# Fitting a nanobody to a heavy-metal-associated domain

A negatively charged aspartate projects from a helix of the target, just beyond a closely spaced pair of cysteines. The target is a heavy-metal-associated domain-containing protein from Cyanobacteriota, and the binder was a 125-residue nanobody. All structures and binding effects described here were computed, not measured, and may be mistaken.

Target sequence: MPIQLYVPSIICKNCADKVAQAIVNTDPKAAVKIDLETKHVEAETQATELAVRTAIAAIGTQSTKKRLRK

Starting nanobody: QVQLVESGGGSVQAGGSLRLSCAASGYTSSIYFMGWFRQAPGKEREGVAALRTSGGSTYYADSVKGRFTVSLDNAKNTVYLQMNSLKPEDTALYYCAATTFYINDRLDPEAYNYWGQGTQVTVSA

Here is the predicted structure of the unmutated complex.
Amino acid sequence: MPIQLYVPSIICKNCADKVAQAIVNTDPKAAVKIDLETKHVEAETQATELAVRTAIAAIGTQSTKKRLRK
Amino acid sequence: QVQLVESGGGSVQAGGSLRLSCAASGYTSSIYFMGWFRQAPGKEREGVAALRTSGGSTYYADSVKGRFTVSLDNAKNTVYLQMNSLKPEDTALYYCAATTFYINDRLDPEAYNYWGQGTQVTVSA
């Protein structure tokens, strides 16, 4: 099951790339998809959600679990 | 819903050059990498060259380094593969591919979720 997070600080593609790279550094086999409009991050990975959120926090970025859409 | 349309394939003598083009349309803003893959008869599909759509970083298979150049025209969402110094072993069906996933192995065909139909490149001895 892919990990789904909301990362509100992703405001541009370069920011999204940094988040995606942090996840890939944690699990080199991860595949990360980021939606810039919704700021949702989807990661297919063997890493735990805690490890992924820790990697994102280490680059100075906050995350939460993906919220349900309105 | 990304559509990819390749062109530029053909036949050439060894030592010659060809340029492949791949036009992307649809939801292209979500693409992280675009690239070229090839499959010769009886072989598995292999990565040839890829680039990151933001920043323009490029990645090449060792067998083509120095001979092939991948580039992107962002305004046209079109990726090119300039193939120089072609060898008979470069003969293959060449595919353009794109991925909406950020991945570590940029030349892994399993990581790409959009594919073109392929264009044949044949290099004669």

Residues are numbered sequentially along each chain, without an antibody numbering scheme. The target's Asp17 shared its helix with Lys13, Ala16, Ala20, Gln21, Val24 and Asn25. A loop containing Pro28 and Ala30 led into a strand bearing Ala31, Val32 and Lys33, while Glu42 and Glu44 lay on another strand.

The starting nanobody could not be placed reliably on the target. Each step introduced mutations into the parent, meaning the best design so far, and compared the result with it.

## The charged residues of the helix and strand

The first step combined Arg52Lys in the binder's CDR2 loop with Thr100Glu in CDR3, and the modelled interaction got stronger. A defined pose emerged, in which Lys52 formed a salt bridge with the target's Asp17, and Glu100 lay against the target's Lys33 in another salt bridge. Pairing opposite charges on both helix and strand plausibly helped to orient the binder, although the contribution of each mutation was not separated. This design became the parent.

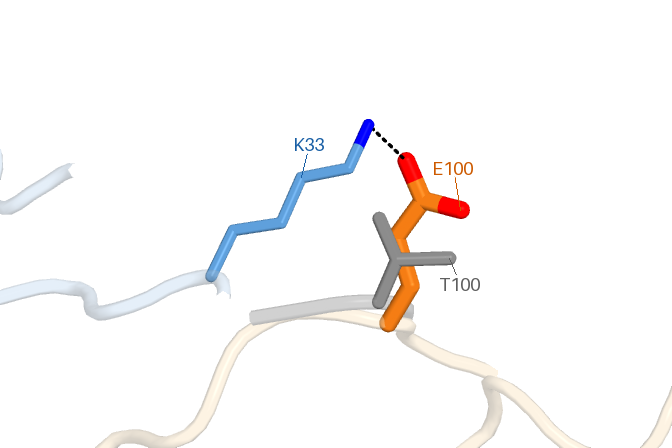
Thr100Glu is shown beside the target's Lys33, with the old side chain gray, the new one orange and target residues blue, as in the other close-ups. Throughout, dashed lines are the polar contacts of just the one model drawn; only those that persist from model to model count as bonds in the text.

Ile31Tyr and Tyr32Gly, both in CDR1, left predicted binding about the same. The binder's Ile31 had only grazed Lys13, whereas Tyr31 rested against the target's Ala16, Asp17 and Ile34, hydrogen bonding to Asp17 and the Ala16 backbone. Glycine gave up the light contacts that the binder's Tyr32 had made in this area. Binder residues Ser54 and Phe101 also picked up packing. One tyrosine may simply have stood in for the other, and the parent was retained.

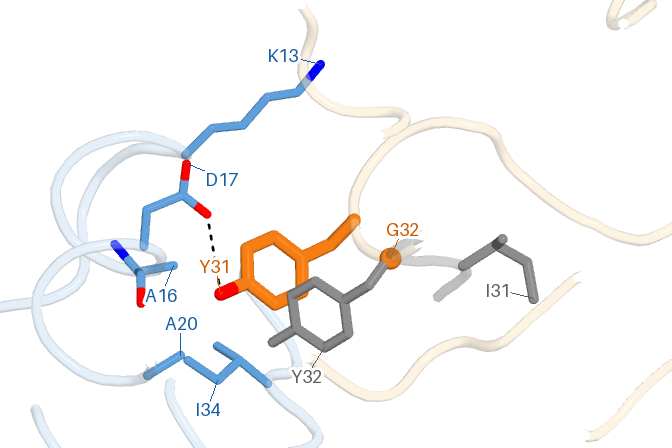
Ile31Tyr and Tyr32Gly are shown near the target's Lys13, Ala16, Asp17, Ala20 and Ile34, with the old binder laid onto the new pose.

## CDR3 between the strand and the helix

Making Phe101Ile and Ile103Val together in CDR3 brought a predicted gain. Phe101 had touched the target's Ala31 and Lys33, but isoleucine reached only Ala31. Valine preserved the contact that Ile103 had made with that same alanine, and the binder's Glu100 lost its packing against Lys33. Since contacts were only lost, they do not explain the improvement. Both mutations were carried forward.

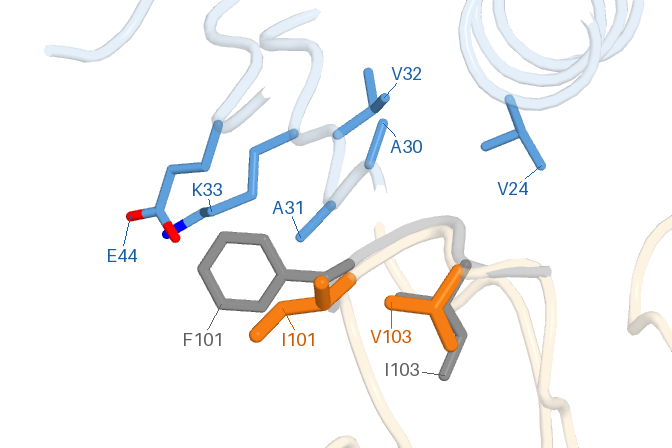
Phe101Ile and Ile103Val are shown with the target's Val24, Ala30 to Lys33, and Glu44.

Ser29Glu in CDR1 and Tyr102Leu in CDR3 were predicted to be severely damaging. The variant had no dependable pose and was discarded. In the parent, Ser29 had merely brushed the target's Lys13 and Leu36. Tyr102 had covered Ala20, Gln21, Val24 and Val32, hydrogen bonded to Gln21, and joined its backbone to that of Val32 by a hydrogen bond. Losing a broad ring that bridged helix and strand seems the likelier cause, but the added charge could have contributed.

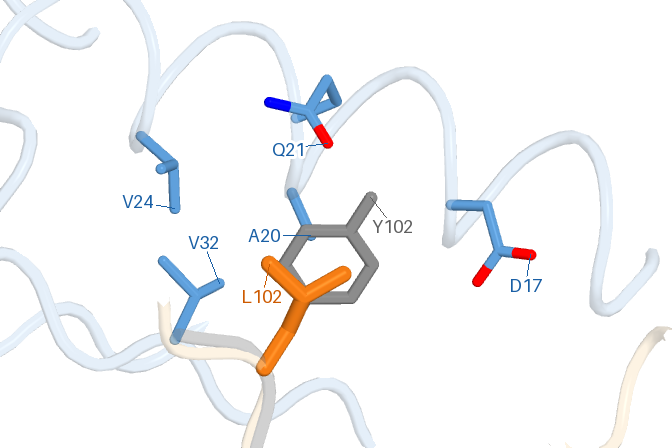
Tyr102Leu is shown among the target's Asp17, Ala20, Gln21, Val24 and Val32.

With Ser54Trp in CDR2 and Ile101Tyr in CDR3, predicted binding was stronger. Tryptophan kept the hydrogen bond that serine had made to the target's Asp17, and also lay against Asp17 and Lys13. Tyr101 extended the isoleucine's contact with Ala31 along the strand to Val32 and Lys33. Flat rings can shelter the hydrocarbon stems of lysines, which may have suited both positions.

Elsewhere, the binder's Lys52 regained its salt bridge with Asp17, which had lapsed, and Glu100 settled against Lys33 again. The binder's Ile31 lost a backbone hydrogen bond with Lys13, and Tyr102 lost its packing against Val32. The pair entered the parent.

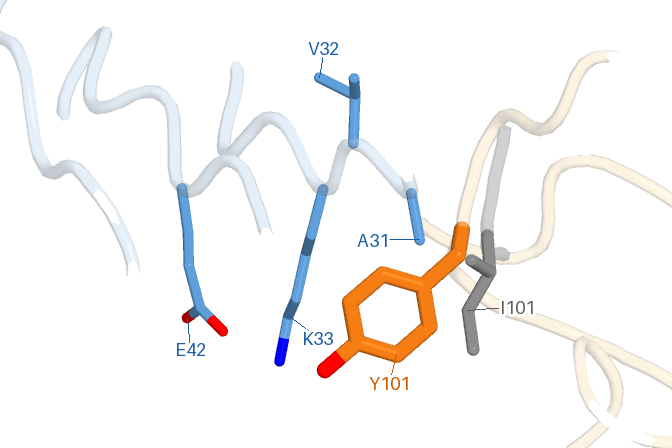
Ile101Tyr is shown with the target's Ala31, Val32, Lys33 and Glu42.

## The end of the helix

The CDR3 mutations Asn104Asp and Arg106Val caused a large predicted loss. No reliable pose remained, although Asn104 had only skimmed the target's Val24, Pro28 and Ala30, and Arg106 had scarcely reached Gln21. Such faint contacts hardly account for the result. Both changes made the loop more negative, which may have been unfavourable near the target's Asp27 and the backbone carbonyls at the helix end. Neither was kept.

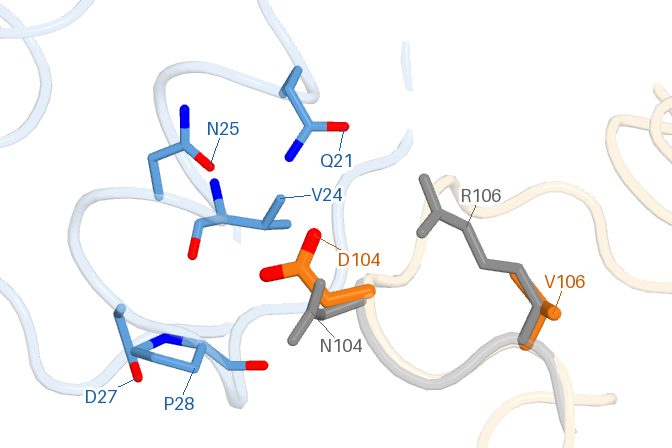
Asn104Asp and Arg106Val are shown near the target's Gln21, Val24, Asn25, Asp27 and Pro28, with the variant laid onto the earlier design's pose.

Asn104Arg, made alone, was predicted to boost binding. Where asparagine had made glancing contacts, arginine hydrogen bonded to the target's Asn25 and the backbone of Val24, and lay against Pro28. The binder's Tyr101 also gained a hydrogen bond to Glu42. The end of a helix exposes carbonyl oxygens, so a long, positively charged hydrogen-bond donor was probably well matched to this spot. Arg104 was carried forward.

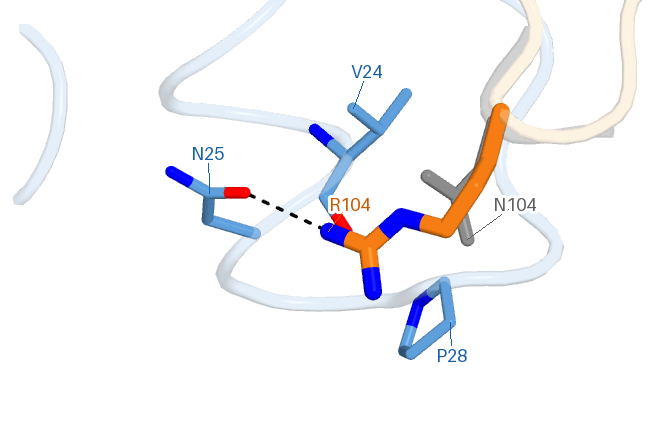
Asn104Arg is shown beside the target's Val24, Asn25 and Pro28.

When Glu100Tyr and Arg104Leu were introduced into CDR3, the modelled interaction got weaker. Tyr100 still touched the target's Lys33 but could not form the salt bridge. Leu104 still touched Pro28 but lost the hydrogen bonds to Val24 and Asn25. Packing thus survived at both positions, suggesting that the polar bonds mattered at one or both. The parent stayed in place.

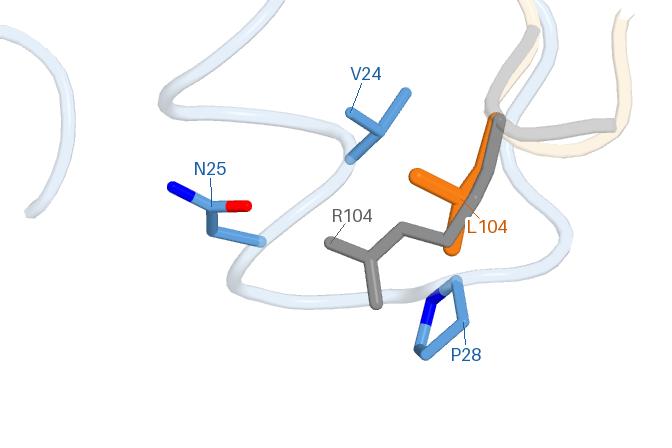
Arg104Leu is shown beside the target's Val24, Asn25 and Pro28.

## The middle of CDR3 and the flanking charges

Lys52Asp in CDR2, paired with Val103Trp in CDR3, was predicted to diminish binding sharply. The variant lacked a credible pose and was set aside. Aspartate put a negative charge where lysine had paired with the target's Asp17, while tryptophan demanded far more room than valine had occupied against Ala31. Repulsion, crowding or both could have been responsible.

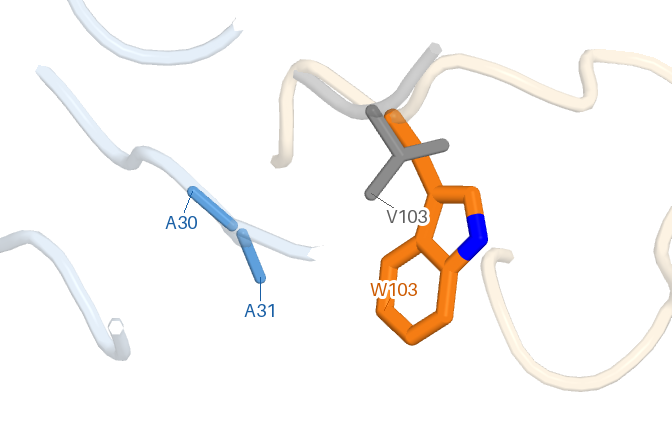
Val103Trp is shown next to the target's Ala30 and Ala31.

The single CDR3 mutation Tyr102Trp gave a predicted loss. Tryptophan kept the contacts with the target's Ala20, Gln21 and Val24 and the backbone bond to Val32, and even added a hydrogen bond to Asp17. However, the binder's Tyr32 lost its own bond to Asp17, and Tyr101 lost its hold on Val32 and Glu42. The larger ring apparently fitted at its neighbours' expense, so tyrosine was retained.

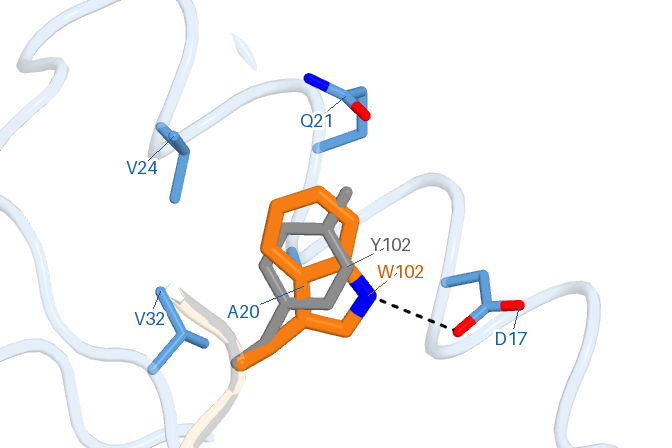
Tyr102Trp is shown among the target's Asp17, Ala20, Gln21, Val24 and Val32.

Predicted binding was also weaker after Tyr102Phe and Val103Thr in CDR3. Phenylalanine reproduced the tyrosine's contacts with the helix and the Val32 backbone, and threonine still met the target's Ala31. The visible cost fell on the binder's Arg104, which lost its hydrogen bonds to Val24 and Asn25. Removing one hydroxyl and adding another may have shifted the loop, though neither change could be singled out. The parent was unchanged.

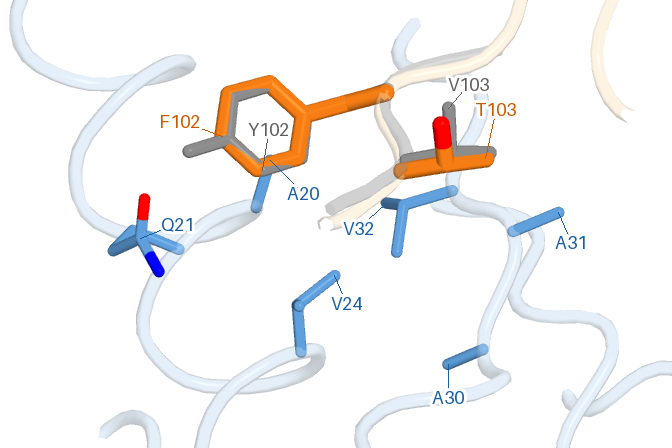
Tyr102Phe and Val103Thr are shown with the target's Ala20, Gln21, Val24 and Ala30 to Val32.

Tyr101Arg and Val103Glu, again in CDR3, made the modelled interaction much weaker. The binder could no longer be placed with confidence, and the pair was dropped. Arginine removed the ring that had lain along the target's Ala31, Val32 and Lys33 and bonded to Glu42, while glutamate brought a charge to the nonpolar Ala31 contact. Despite the acidic residues nearby, this stretch of strand seemed to prefer uncharged partners.

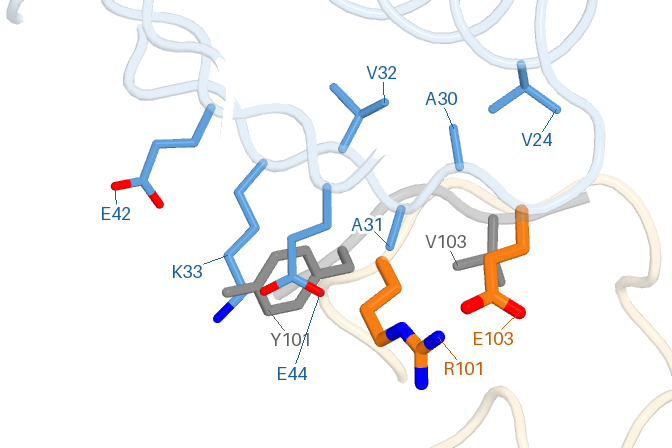
Tyr101Arg and Val103Glu are shown with the target's Val24, Ala30 to Lys33, Glu42 and Glu44.

## The periphery and centre of the interface

Glu110Arg, further along CDR3, was predicted to be tolerated, with essentially no change in binding. Neither side chain made a lasting contact with the target, which probably explains why reversing the charge mattered so little. The parent kept Glu110.

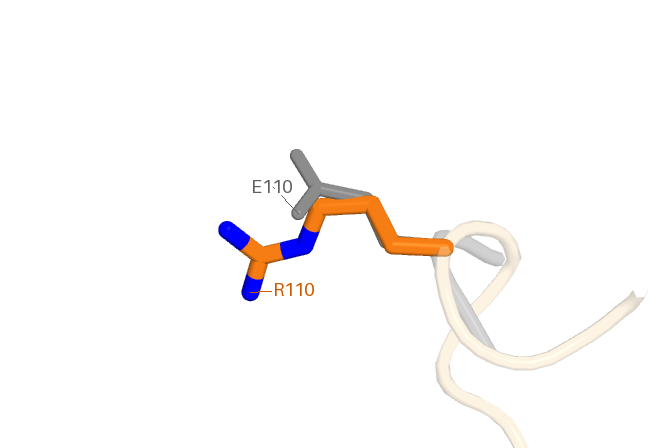
Glu110Arg is shown with no target residue close enough to be drawn.

A large predicted loss followed the CDR3 mutations Tyr102Ser and Arg104Lys. The variant had no trustworthy pose and was not pursued. Serine was too small to cover the target's Ala20, Gln21 and Val24 as tyrosine had. Lysine preserved the positive charge but lacked the branched tip with which arginine could engage both Val24 and Asn25. The missing ring was a likely cause, although lysine was never tested alone.

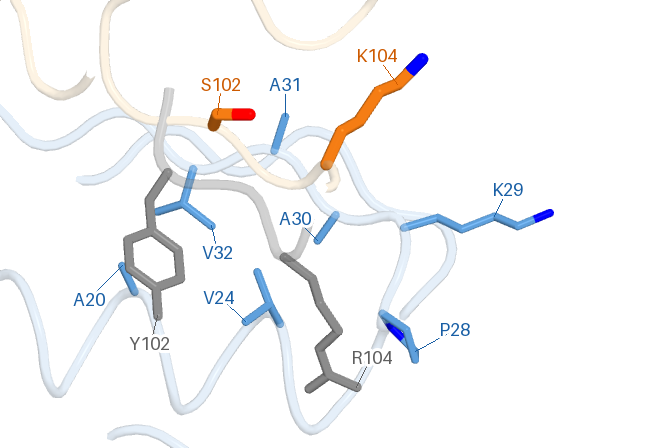
Tyr102Ser and Arg104Lys are shown near the target's Ala20, Val24 and Pro28 to Val32, with the variant laid onto the earlier design's pose.

Tyr101Asp and Arg104Glu in CDR3 were predicted to be highly damaging. Again no convincing pose was found, and the parent stood. Aspartate replaced the ring along the strand with a negative charge near the target's Glu42 and Glu44. Glutamate could not donate the hydrogen bonds that arginine had made to Val24 and Asn25. Each acid probably faced oxygen atoms that repelled it.

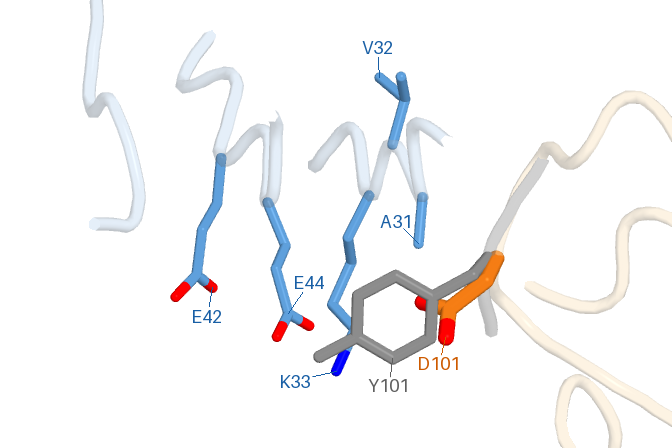
Tyr101Asp is shown with the target's Ala31, Val32, Lys33, Glu42 and Glu44.

With Glu100Asp and Tyr102Val in CDR3, predicted binding was far weaker. Asp100 maintained both the packing and the salt bridge with the target's Lys33. Val102 kept the backbone bond to Val32 and touched Ala20, but no longer reached Gln21 or Val24. The binder's Trp54 and Tyr101 also lost their hydrogen bonds to Asp17 and Glu42, respectively. These contacts pointed more towards the lost ring than the shortened acid. Neither mutation was adopted.

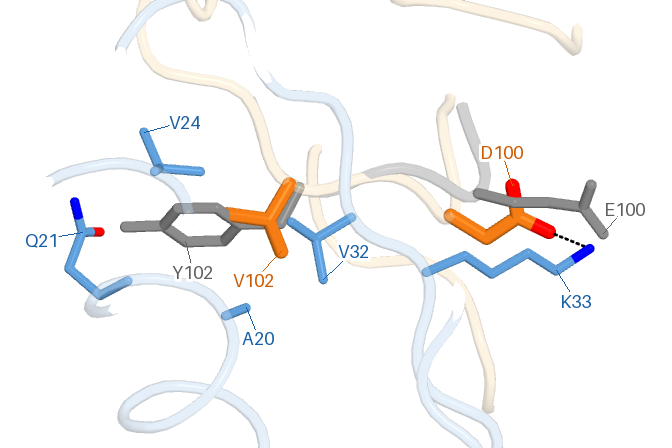
Glu100Asp and Tyr102Val are shown with the target's Ala20, Gln21, Val24, Val32 and Lys33.

## The assembled interface

The best design overall was the parent established by Asn104Arg. Relative to the start, it carried Arg52Lys, Ser54Trp, Thr100Glu, Phe101Tyr, Ile103Val and Asn104Arg. Its predicted binding was far stronger, although the modelled interface was only moderately confident.

Final nanobody: QVQLVESGGGSVQAGGSLRLSCAASGYTSSIYFMGWFRQAPGKEREGVAALKTWGGSTYYADSVKGRFTVSLDNAKNTVYLQMNSLKPEDTALYYCAATEYYVRDRLDPEAYNYWGQGTQVTVSA

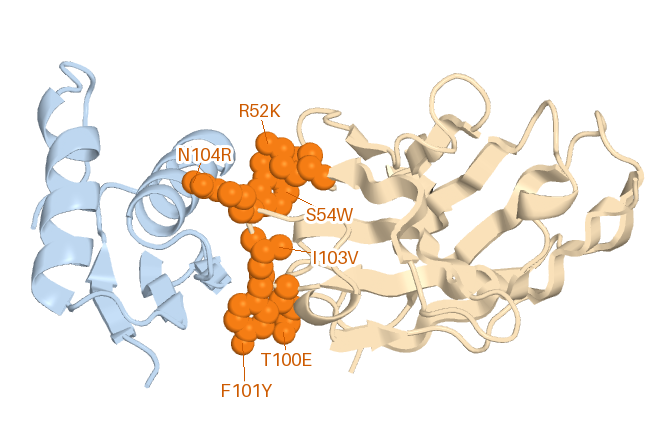
The whole final complex is shown with the target pale blue, the binder pale orange and the side chains that differ from the start as orange spheres.

The predictions favoured a binder that spanned helix and strand through CDR3 positions 100 to 104. At the centre, Tyr102 covered the target's Ala20, Gln21 and Val24 while its backbone bonded to Val32. Around it, the preferred residues were an acid at 100 for Lys33, a tyrosine at 101 to follow the strand and reach Glu42, a small nonpolar side chain at 103 for Ala31, and arginine at 104 for the helix end. The target's Asp17 was best met by a positive charge and hydrogen-bond donors, supplied by the binder's Lys52, Tyr32 and Trp54.

The predictions argued against replacing Tyr102, especially with a small or aliphatic residue. They also disfavoured acids at binder positions 52 and 104, charges at 101 and 103, and a bulky ring at 103, although those warnings came from paired mutations whose separate effects remained uncertain.